# Replacements in a nanobody directed at a bacterial PIN-family toxin

The target, a putative toxin component of a toxin-antitoxin system, possibly a single domain of it: MKIVLDTNVLISALFWHGLPHKLLRLIEKGTFTLCITTVLLEELRDVLSRPFFLSRIKERKTSCEELLAAILDMAELYPDKKIDSVIKNDPDDDKVLSCALVSGAKYIITGDPHLLKLKNWSDISILTPHQFLNLIK

The starting binder, a 115-residue nanobody (VHH): QVQLVESGGALVQPGGSLRLSCAASGFTVSRSAMRWYRQAPGKEREWVAGMSGRRGRISYEDSVKGRFTISRDDARNTVYLQMNSLKPEDTAVYYCNVWYLREYWGQGTQVTVSS

The predicted pose of the binder on its target:
Amino acid sequence: MKIVLDTNVLISALFWHGLPHKLLRLIEKGTFTLCITTVLLEELRDVLSRPFFLSRIKERKTSCEELLAAILDMAELYPDKKIDSVIKNDPDDDKVLSCALVSGAKYIITGDPHLLKLKNWSDISILTPHQFLNLIK
Amino acid sequence: QVQLVESGGALVQPGGSLRLSCAASGFTVSRSAMRWYRQAPGKEREWVAGMSGRRGRISYEDSVKGRFTISRDDARNTVYLQMNSLKPEDTAVYYCNVWYLREYWGQGTQVTVSS
Repeated sequence: MKIVLDTNVLISALFWHGLPHKLLRLIEKGTFTLCITTVLLEELRDVLSRPFFLSRIKERKTSCEELLAAILDMAELYPDKKIDSVIKNDPDDDKVLSCALVSGAKYIITGDPHLLKLKNWSDISILTPHQFLNLIK
Repeated sequence: QVQLVESGGALVQPGGSLRLSCAASGFTVSRSAMRWYRQAPGKEREWVAGMSGRRGRISYEDSVKGRFTISRDDARNTVYLQMNSLKPEDTAVYYCNVWYLREYWGQGTQVTVSS
């Protein structure tokens, strides 16, 4: 089953214990396939480069390179695809929707209220980590 | 310094086969996302195939599935594209591309399938 995580969910999974982290562990086991595009990878890299996350990376004795390589080990990389704007005033949400379309993902996992308001879009279910993990119990 | 050098492009008859190579330096191919793109004259560059991570996760564009195979030699730090059952519509410049912290492109190699 193919899924897309928005960048904030993925960041939360990498640095904190909680539902995003549990989801990432299921992805590592192969229970789900994480789908990502170049644009989302670059967004993740840019967030990891912020001072707050650089200090966390140093404390864990790892690197941005190692974390990105770990994501590439568990994810399928898809080409960027341009789509017509779906959500007004939020082109970043279009990146997540585009990734789901090009990859054929069934689910988008996000905490973004703008995406969550869509509920279902183009046969893609948009859920929080909590909602998704309850669904697959 | 990240560098990508493609080779193996040639003129081939329809139904024929070619193997493209992309020799990489300045990074380890197994820690990156390696991709093949192609661009026919007057058309936009299109993604063909990708391979990423230590597990070598593979994906293909639908029109090449079953005909093209991406592979990797980690010891030589080189990525390949085996192209079988070639058609005139496969005629293009083929580019090696990597995402390794950012995107890098090779110079391209010309593939021509005569009709």

The site spans two helical stretches of the target, T38 to R45 and E65 to M74, and continues through the strand E76 to Y78 to P79. It mixes acidic side chains (E42, E65, E66, D73, E76) with hydrophobic ones (L41, L68, L72, L77). Numbering is sequential along each chain and follows no antibody scheme.

All structures and binding outcomes here are computed predictions, not assay measurements. Each mutant is made from and compared with the reference, the best design so far. Replacements always refer to the binder.

## 1. Y100R and L101V

In CDR3, Y100 hydrogen-bonds to target E65. L101 also rests against E65, while its backbone bonds to target R45.

Bearing these replacements, the binder is predicted to bind less strongly, and the starting design remains the reference. R100 forms a salt bridge with E65 and V101 keeps the backbone bond, but binder W99 loses its hydrogen bond to target E42. The new charge pair may not compensate for a disturbed loop.

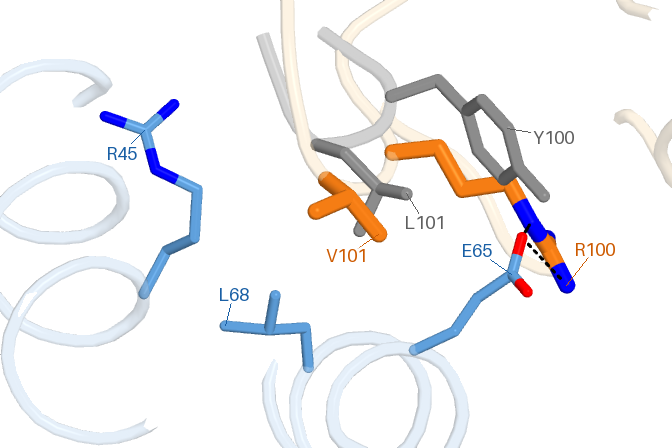
L101V and Y100R near target R45, E65 and L68, with old side chains gray, new ones orange and target residues blue. Only one of the repeated predictions is pictured each time, with dashes for its possible hydrogen bonds; the text counts only contacts that most of the models share.

## 2. S30K, R31N and R55K

R31 in CDR1 forms salt bridges with target E65 and E66. S30 only grazes target D73, and R55 in CDR2 grazes E28 and D73.

With these replacements, predicted binding goes down, and the reference stands. Neither lysine gains a firm contact, and neutral N31 merely brushes target A69 and L72. Losing the salt bridges is the likeliest cause.

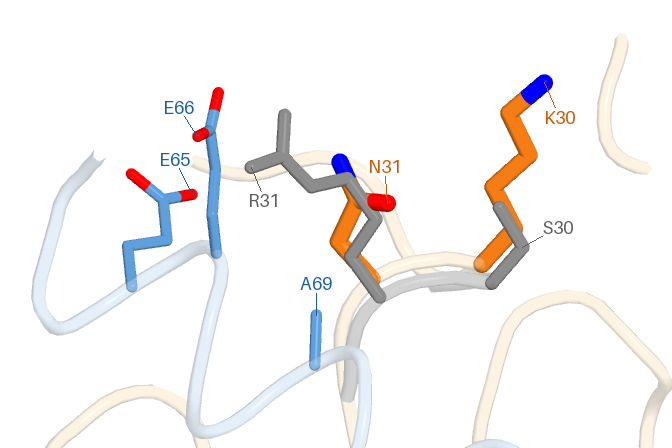
R31N and S30K with target E65, E66 and A69.

## 3. R35A, S52R, R54N and L101F

R35 in CDR1 hydrogen-bonds to target T38 and lies against L77. In CDR2, S52 touches target L72, and R54 holds D73 by a salt bridge and a backbone hydrogen bond. L101 contacts target R45 and E65.

This sequence is predicted to bind far more loosely and is dropped. No reliable complex emerges, so the loss cannot be traced to any one replacement.

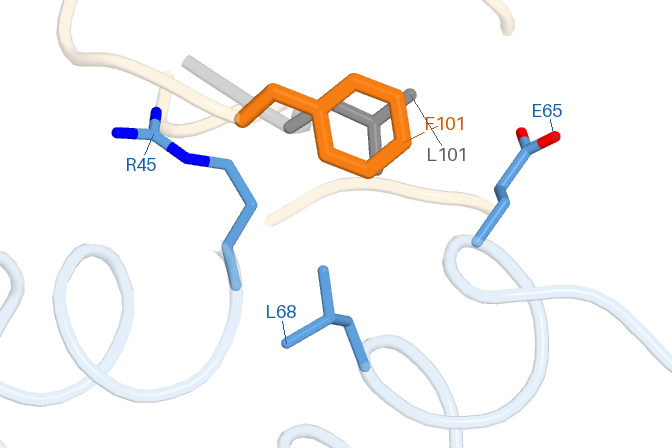
L101F with target R45, E65 and L68.

## 4. R31H, G53Y, R54H and W99L

R31 and R54 supply salt bridges to the target, and G53 sits just off target L72 and D73. W99 in CDR3 lies against target L41, E42, R45 and L68 and hydrogen-bonds to E42.

The reference is expected to remain by far the better binder. The mutant's placement is uncertain, but it plausibly suffers from giving up positive charge and a broad aromatic surface together.

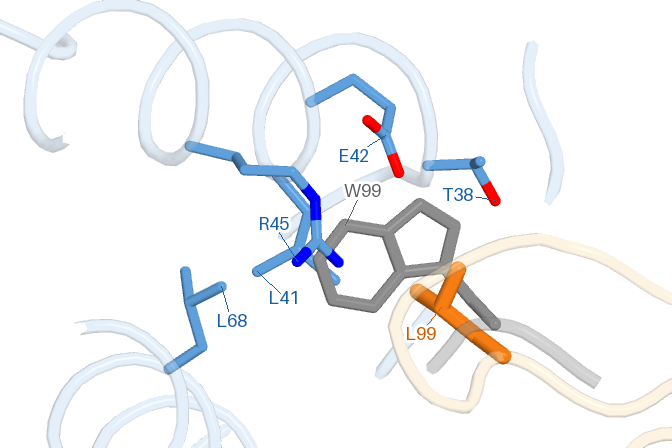
W99L with target T38, L41, E42, R45 and L68.

## 5. S30K, R54K and R102T

R54 pairs with target D73, whereas S30 and the CDR3 residue R102 only skim D73 and R45, respectively.

The predicted outcome is a loss, leaving the reference unchanged. K54 keeps the backbone bond to D73 but cedes the salt bridge to binder R55, and binder R31 loses its bridge to target E66. K30 and T102 add no firm contact, so the rearranged charge pairs may be responsible.

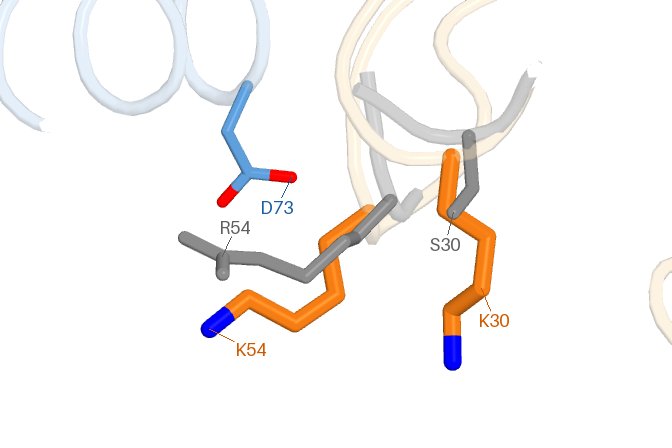
R54K and S30K with target D73.

## 6. R35I and R55L

R35 contacts target T38 and L77, while R55 lies at the margin near target E28 and D73.

Next to the reference, this mutant is predicted to bind better, and both replacements are carried forward. I35 gives up the hydrogen bond to T38 but still touches L77, and L55 only grazes D73. A nonpolar side chain probably suits L77 better than arginine, whose charge is costly to bury, although L55 may also contribute.

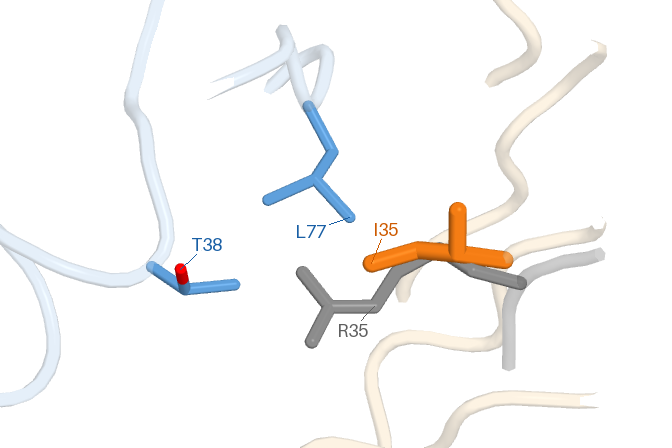
R35I with target T38 and L77.

## 7. I35R and L101Q

I35 rests on target L77, and L101 lies against target E65 with its backbone bonded to R45.

Carrying these replacements, the binder is predicted to bind less strongly, so mutant 6 remains the reference. R35 regains its bond to target T38. Q101 keeps the backbone bond but leaves E65, and binder W99 no longer lies against R45. Both replacements make a nonpolar position polar, and either could account for the decline.

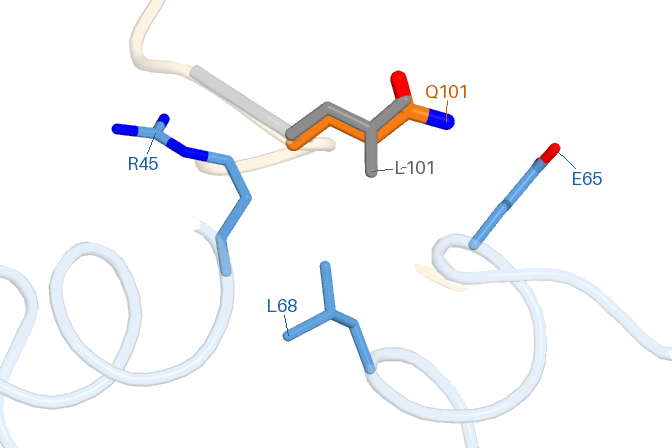
L101Q with target R45, E65 and L68.

## 8. S59Y and Y100R

S59 in CDR2 hydrogen-bonds to the backbone of target L77 and touches Y78. Y100 both bonds to and lies against target E65.

When these are introduced, computed binding falls, and neither is kept. Y59 lies along target E76 and Y78 without the hydrogen bond, while R100 trades the ring's contacts for a salt bridge to E65. Mutant 1 also contains Y100R, which casts suspicion on it without isolating it.

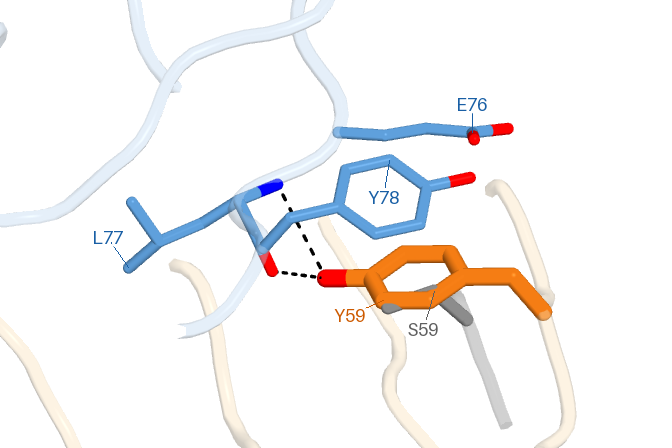
S59Y with target E76, L77 and Y78.

## 9. G53S, R54K and I58A

All three lie in CDR2. R54 grips target D73, G53 is only loosely near L72 and D73, and I58 brushes E76.

This sequence is predicted to bind more tightly and becomes the reference. S53 hydrogen-bonds to the backbone of target L72 and D73. K54 leaves D73, bonds backbone to backbone with L72 and lies against A75 and E76. Binder R57 exchanges its contacts with target D73 to A75 for a salt bridge to E76, while A58 has no lasting contact. The gain may come from reseating the loop as a whole.

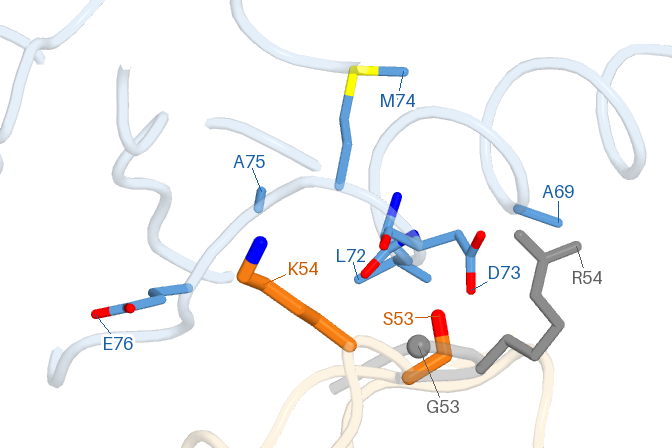
R54K and G53S with target A69 and L72 to E76, the old binder laid onto the new pose.

## 10. K54R, S59Y and Y100R

K54 contacts target L72, A75 and E76, S59 contacts L77 and Y78, and Y100 contacts E65.

Mutant 9 is expected to remain the better binder and stays the reference. R54 recovers the salt bridge to target D73, and Y59 covers E76 to Y78 while keeping the bond to L77. R100 pairs with E65, but binder R31 loses its own bridge there and its contact with target A69. The two arginines may compete for one carboxylate.

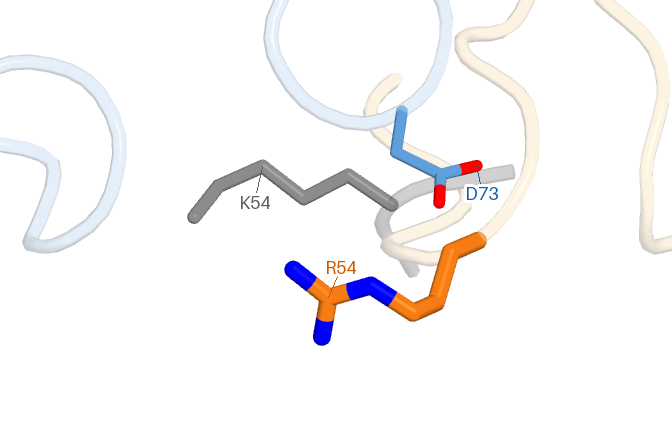
K54R with target D73, the old binder laid onto the new pose.

## 11. M34L and S53M

M34 in CDR1 scarcely reaches target L77, whereas S53 hydrogen-bonds to the backbone of target L72 and D73.

The predicted result is a large loss, and the mutant is set aside. L34 remains peripheral. M53 touches target A69, L72 and D73 but makes none of serine's hydrogen bonds, and binder K54 loses its backbone bond to L72. The longer side chain probably holds CDR2 away from the target backbone.

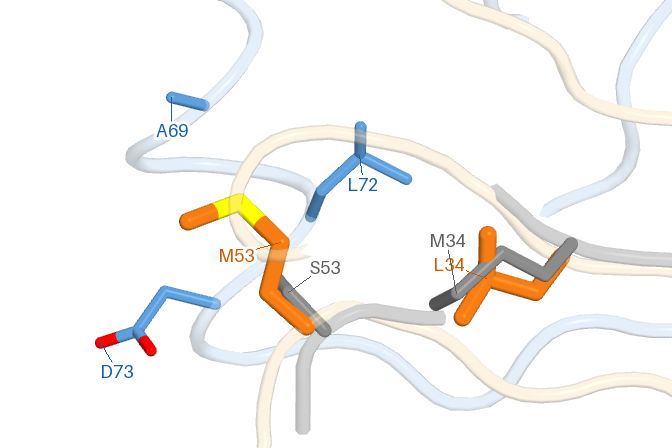
S53M and M34L with target A69, L72 and D73.

## 12. R31Y and S53I

R31 bridges to target E65 and E66 and touches A69. S53 is bonded closely to target L72 and D73.

Against the reference, this mutant is predicted to bind far worse and is not retained. No trustworthy pose is obtained. Tyrosine cannot replace the charge at 31 and branched isoleucine may crowd position 53, but both explanations are conjecture.

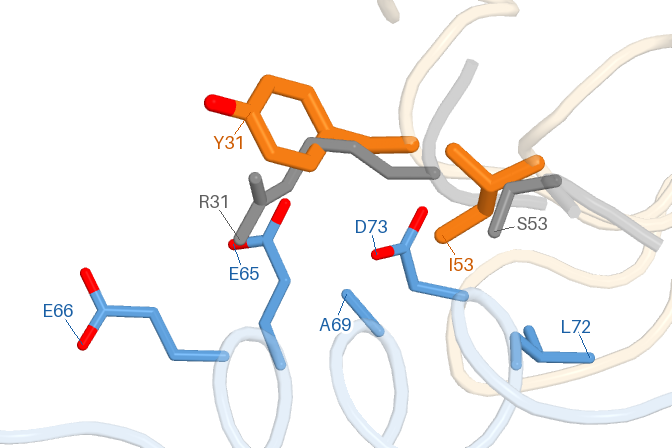
S53I and R31Y with target E65, E66, A69, L72 and D73.

## 13. R31Y, S32I and M34F

Within CDR1, R31 engages target E65, E66 and A69, while S32 and M34 only graze L72 and L77, respectively.

With these replacements, the binder is predicted to bind much less strongly, and the reference holds. Y31 and I32 find no stable partner, and F34 stays marginal. Binder A33 loses target L77, and K54 its backbone bond to L72. The missing salt bridges probably matter, and the added bulk may also distort the loop.

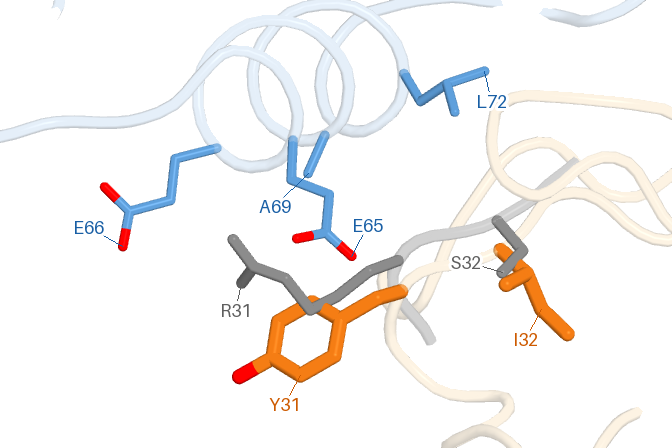
R31Y and S32I with target E65, E66, A69 and L72.

## 14. I35L, S53G, K54R and S59Y

I35 touches target L77, and S59 touches L77 and Y78. S53 and K54 both bond to the backbone of target L72.

If these replacements are made, predicted binding goes up, and this mutant becomes the reference. L35 stays on L77, G53 keeps a backbone bond to L72, R54 pairs with D73, and Y59 covers E76 to Y78 while bonding to L77. Binder R31 exchanges target E65 for D73, L55 gains a backbone bond to D73, and framework Y37 reaches target P79.

Mutant 10 also carries K54R and S59Y, so its predicted loss may reflect R100, or a need for G53 or L35 alongside them.

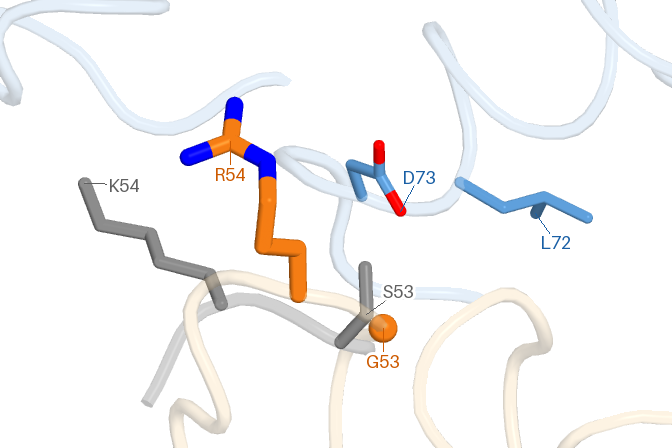
K54R and S53G with target L72 and D73, the old binder laid onto the new pose.

## 15. L35A, G53N and R57K

L35 rests on target L77, and G53 bonds backbone to backbone with L72. R57 in CDR2 bonds to the backbone of target M74 and pairs with E76.

This sequence is predicted to bind much more loosely and is discarded. A35 no longer reaches L77, and K57 keeps only the salt bridge. N53 bonds to target D73 instead of L72, while binder R31 and R54 lose their bridges to D73. A gap beside L77 and disruption around D73 probably both contribute.

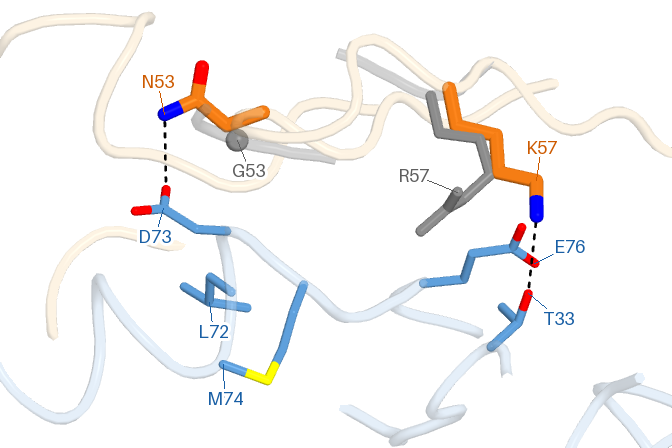
G53N and R57K with target T33, L72, D73, M74 and E76.

## 16. G53S and L101G

G53 bonds to the backbone of target L72, and L101 contacts target R45 and E65.

The reference is expected to remain much the better binder. S53 hydrogen-bonds to L72 and D73, and G101 keeps the bond to R45 but leaves E65. Binder R31 loses its bridges to target E66 and D73, and R54 its backbone bond to D73. Since serine is compatible with the predicted gain in mutant 9, a loosened CDR3 is a plausible cause, though S53 may fit less well beside R54.

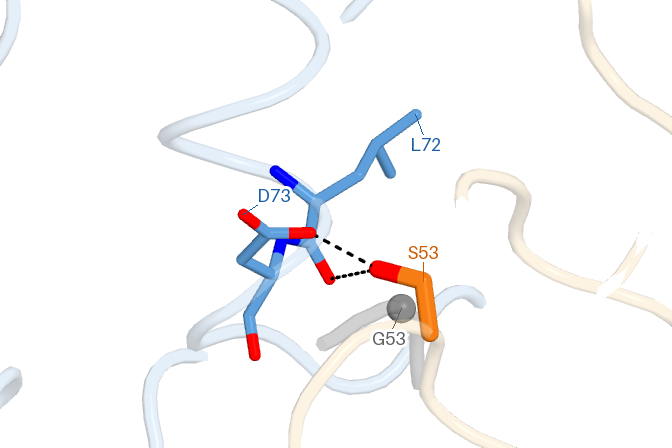
G53S with target L72 and D73.

## Final design and target preferences

Mutant 14 is the best design overall: QVQLVESGGALVQPGGSLRLSCAASGFTVSRSAMLWYRQAPGKEREWVAGMSGRLGRAYYEDSVKGRFTISRDDARNTVYLQMNSLKPEDTAVYYCNVWYLREYWGQGTQVTVSS

It differs from the start by R35L, R55L, I58A and S59Y, and is predicted to bind far better, with a confidently modelled interface.

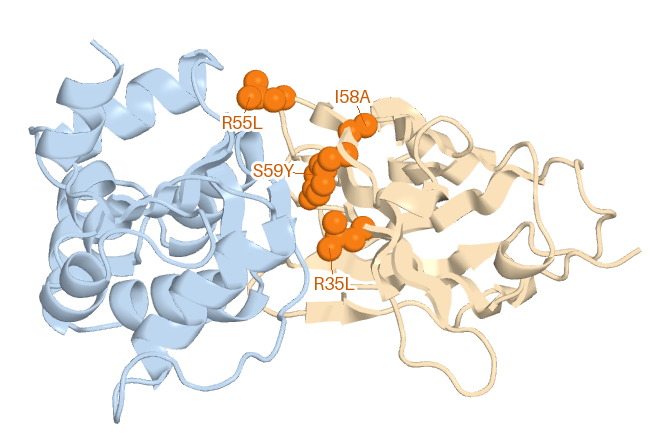
The final complex, with the target pale blue, the binder pale orange and side chains that differ from the start as orange spheres.

Because every mutant combines replacements, preferences at single positions are inferences. The predictions favor positive charge facing the target's acidic residues: binder R31 for E66 and D73, R54 for D73, and R57 for E76, with lysine workable at 54 in one context. Position 53 is best kept small, glycine or in some settings serine, so that CDR2 can hydrogen-bond to the target backbone at L72 and D73.

Along the target strand, the predictions favor leucine or isoleucine at binder position 35 against L77. The best design also lays Y59 over target E76 to Y78, and framework Y37 and W47 against P79. In CDR3, they favor keeping W99 on the target surface formed by L41, E42, R45, L68 and L72, with Y100 and L101 against E65.

The changes to avoid, on these predictions, are loss of arginine at 31, arginine or alanine at 35, anything larger than serine at 53, and the tested replacements of L101. Arginine at 100 also appears only in mutants predicted to bind worse, even though it forms a salt bridge each time.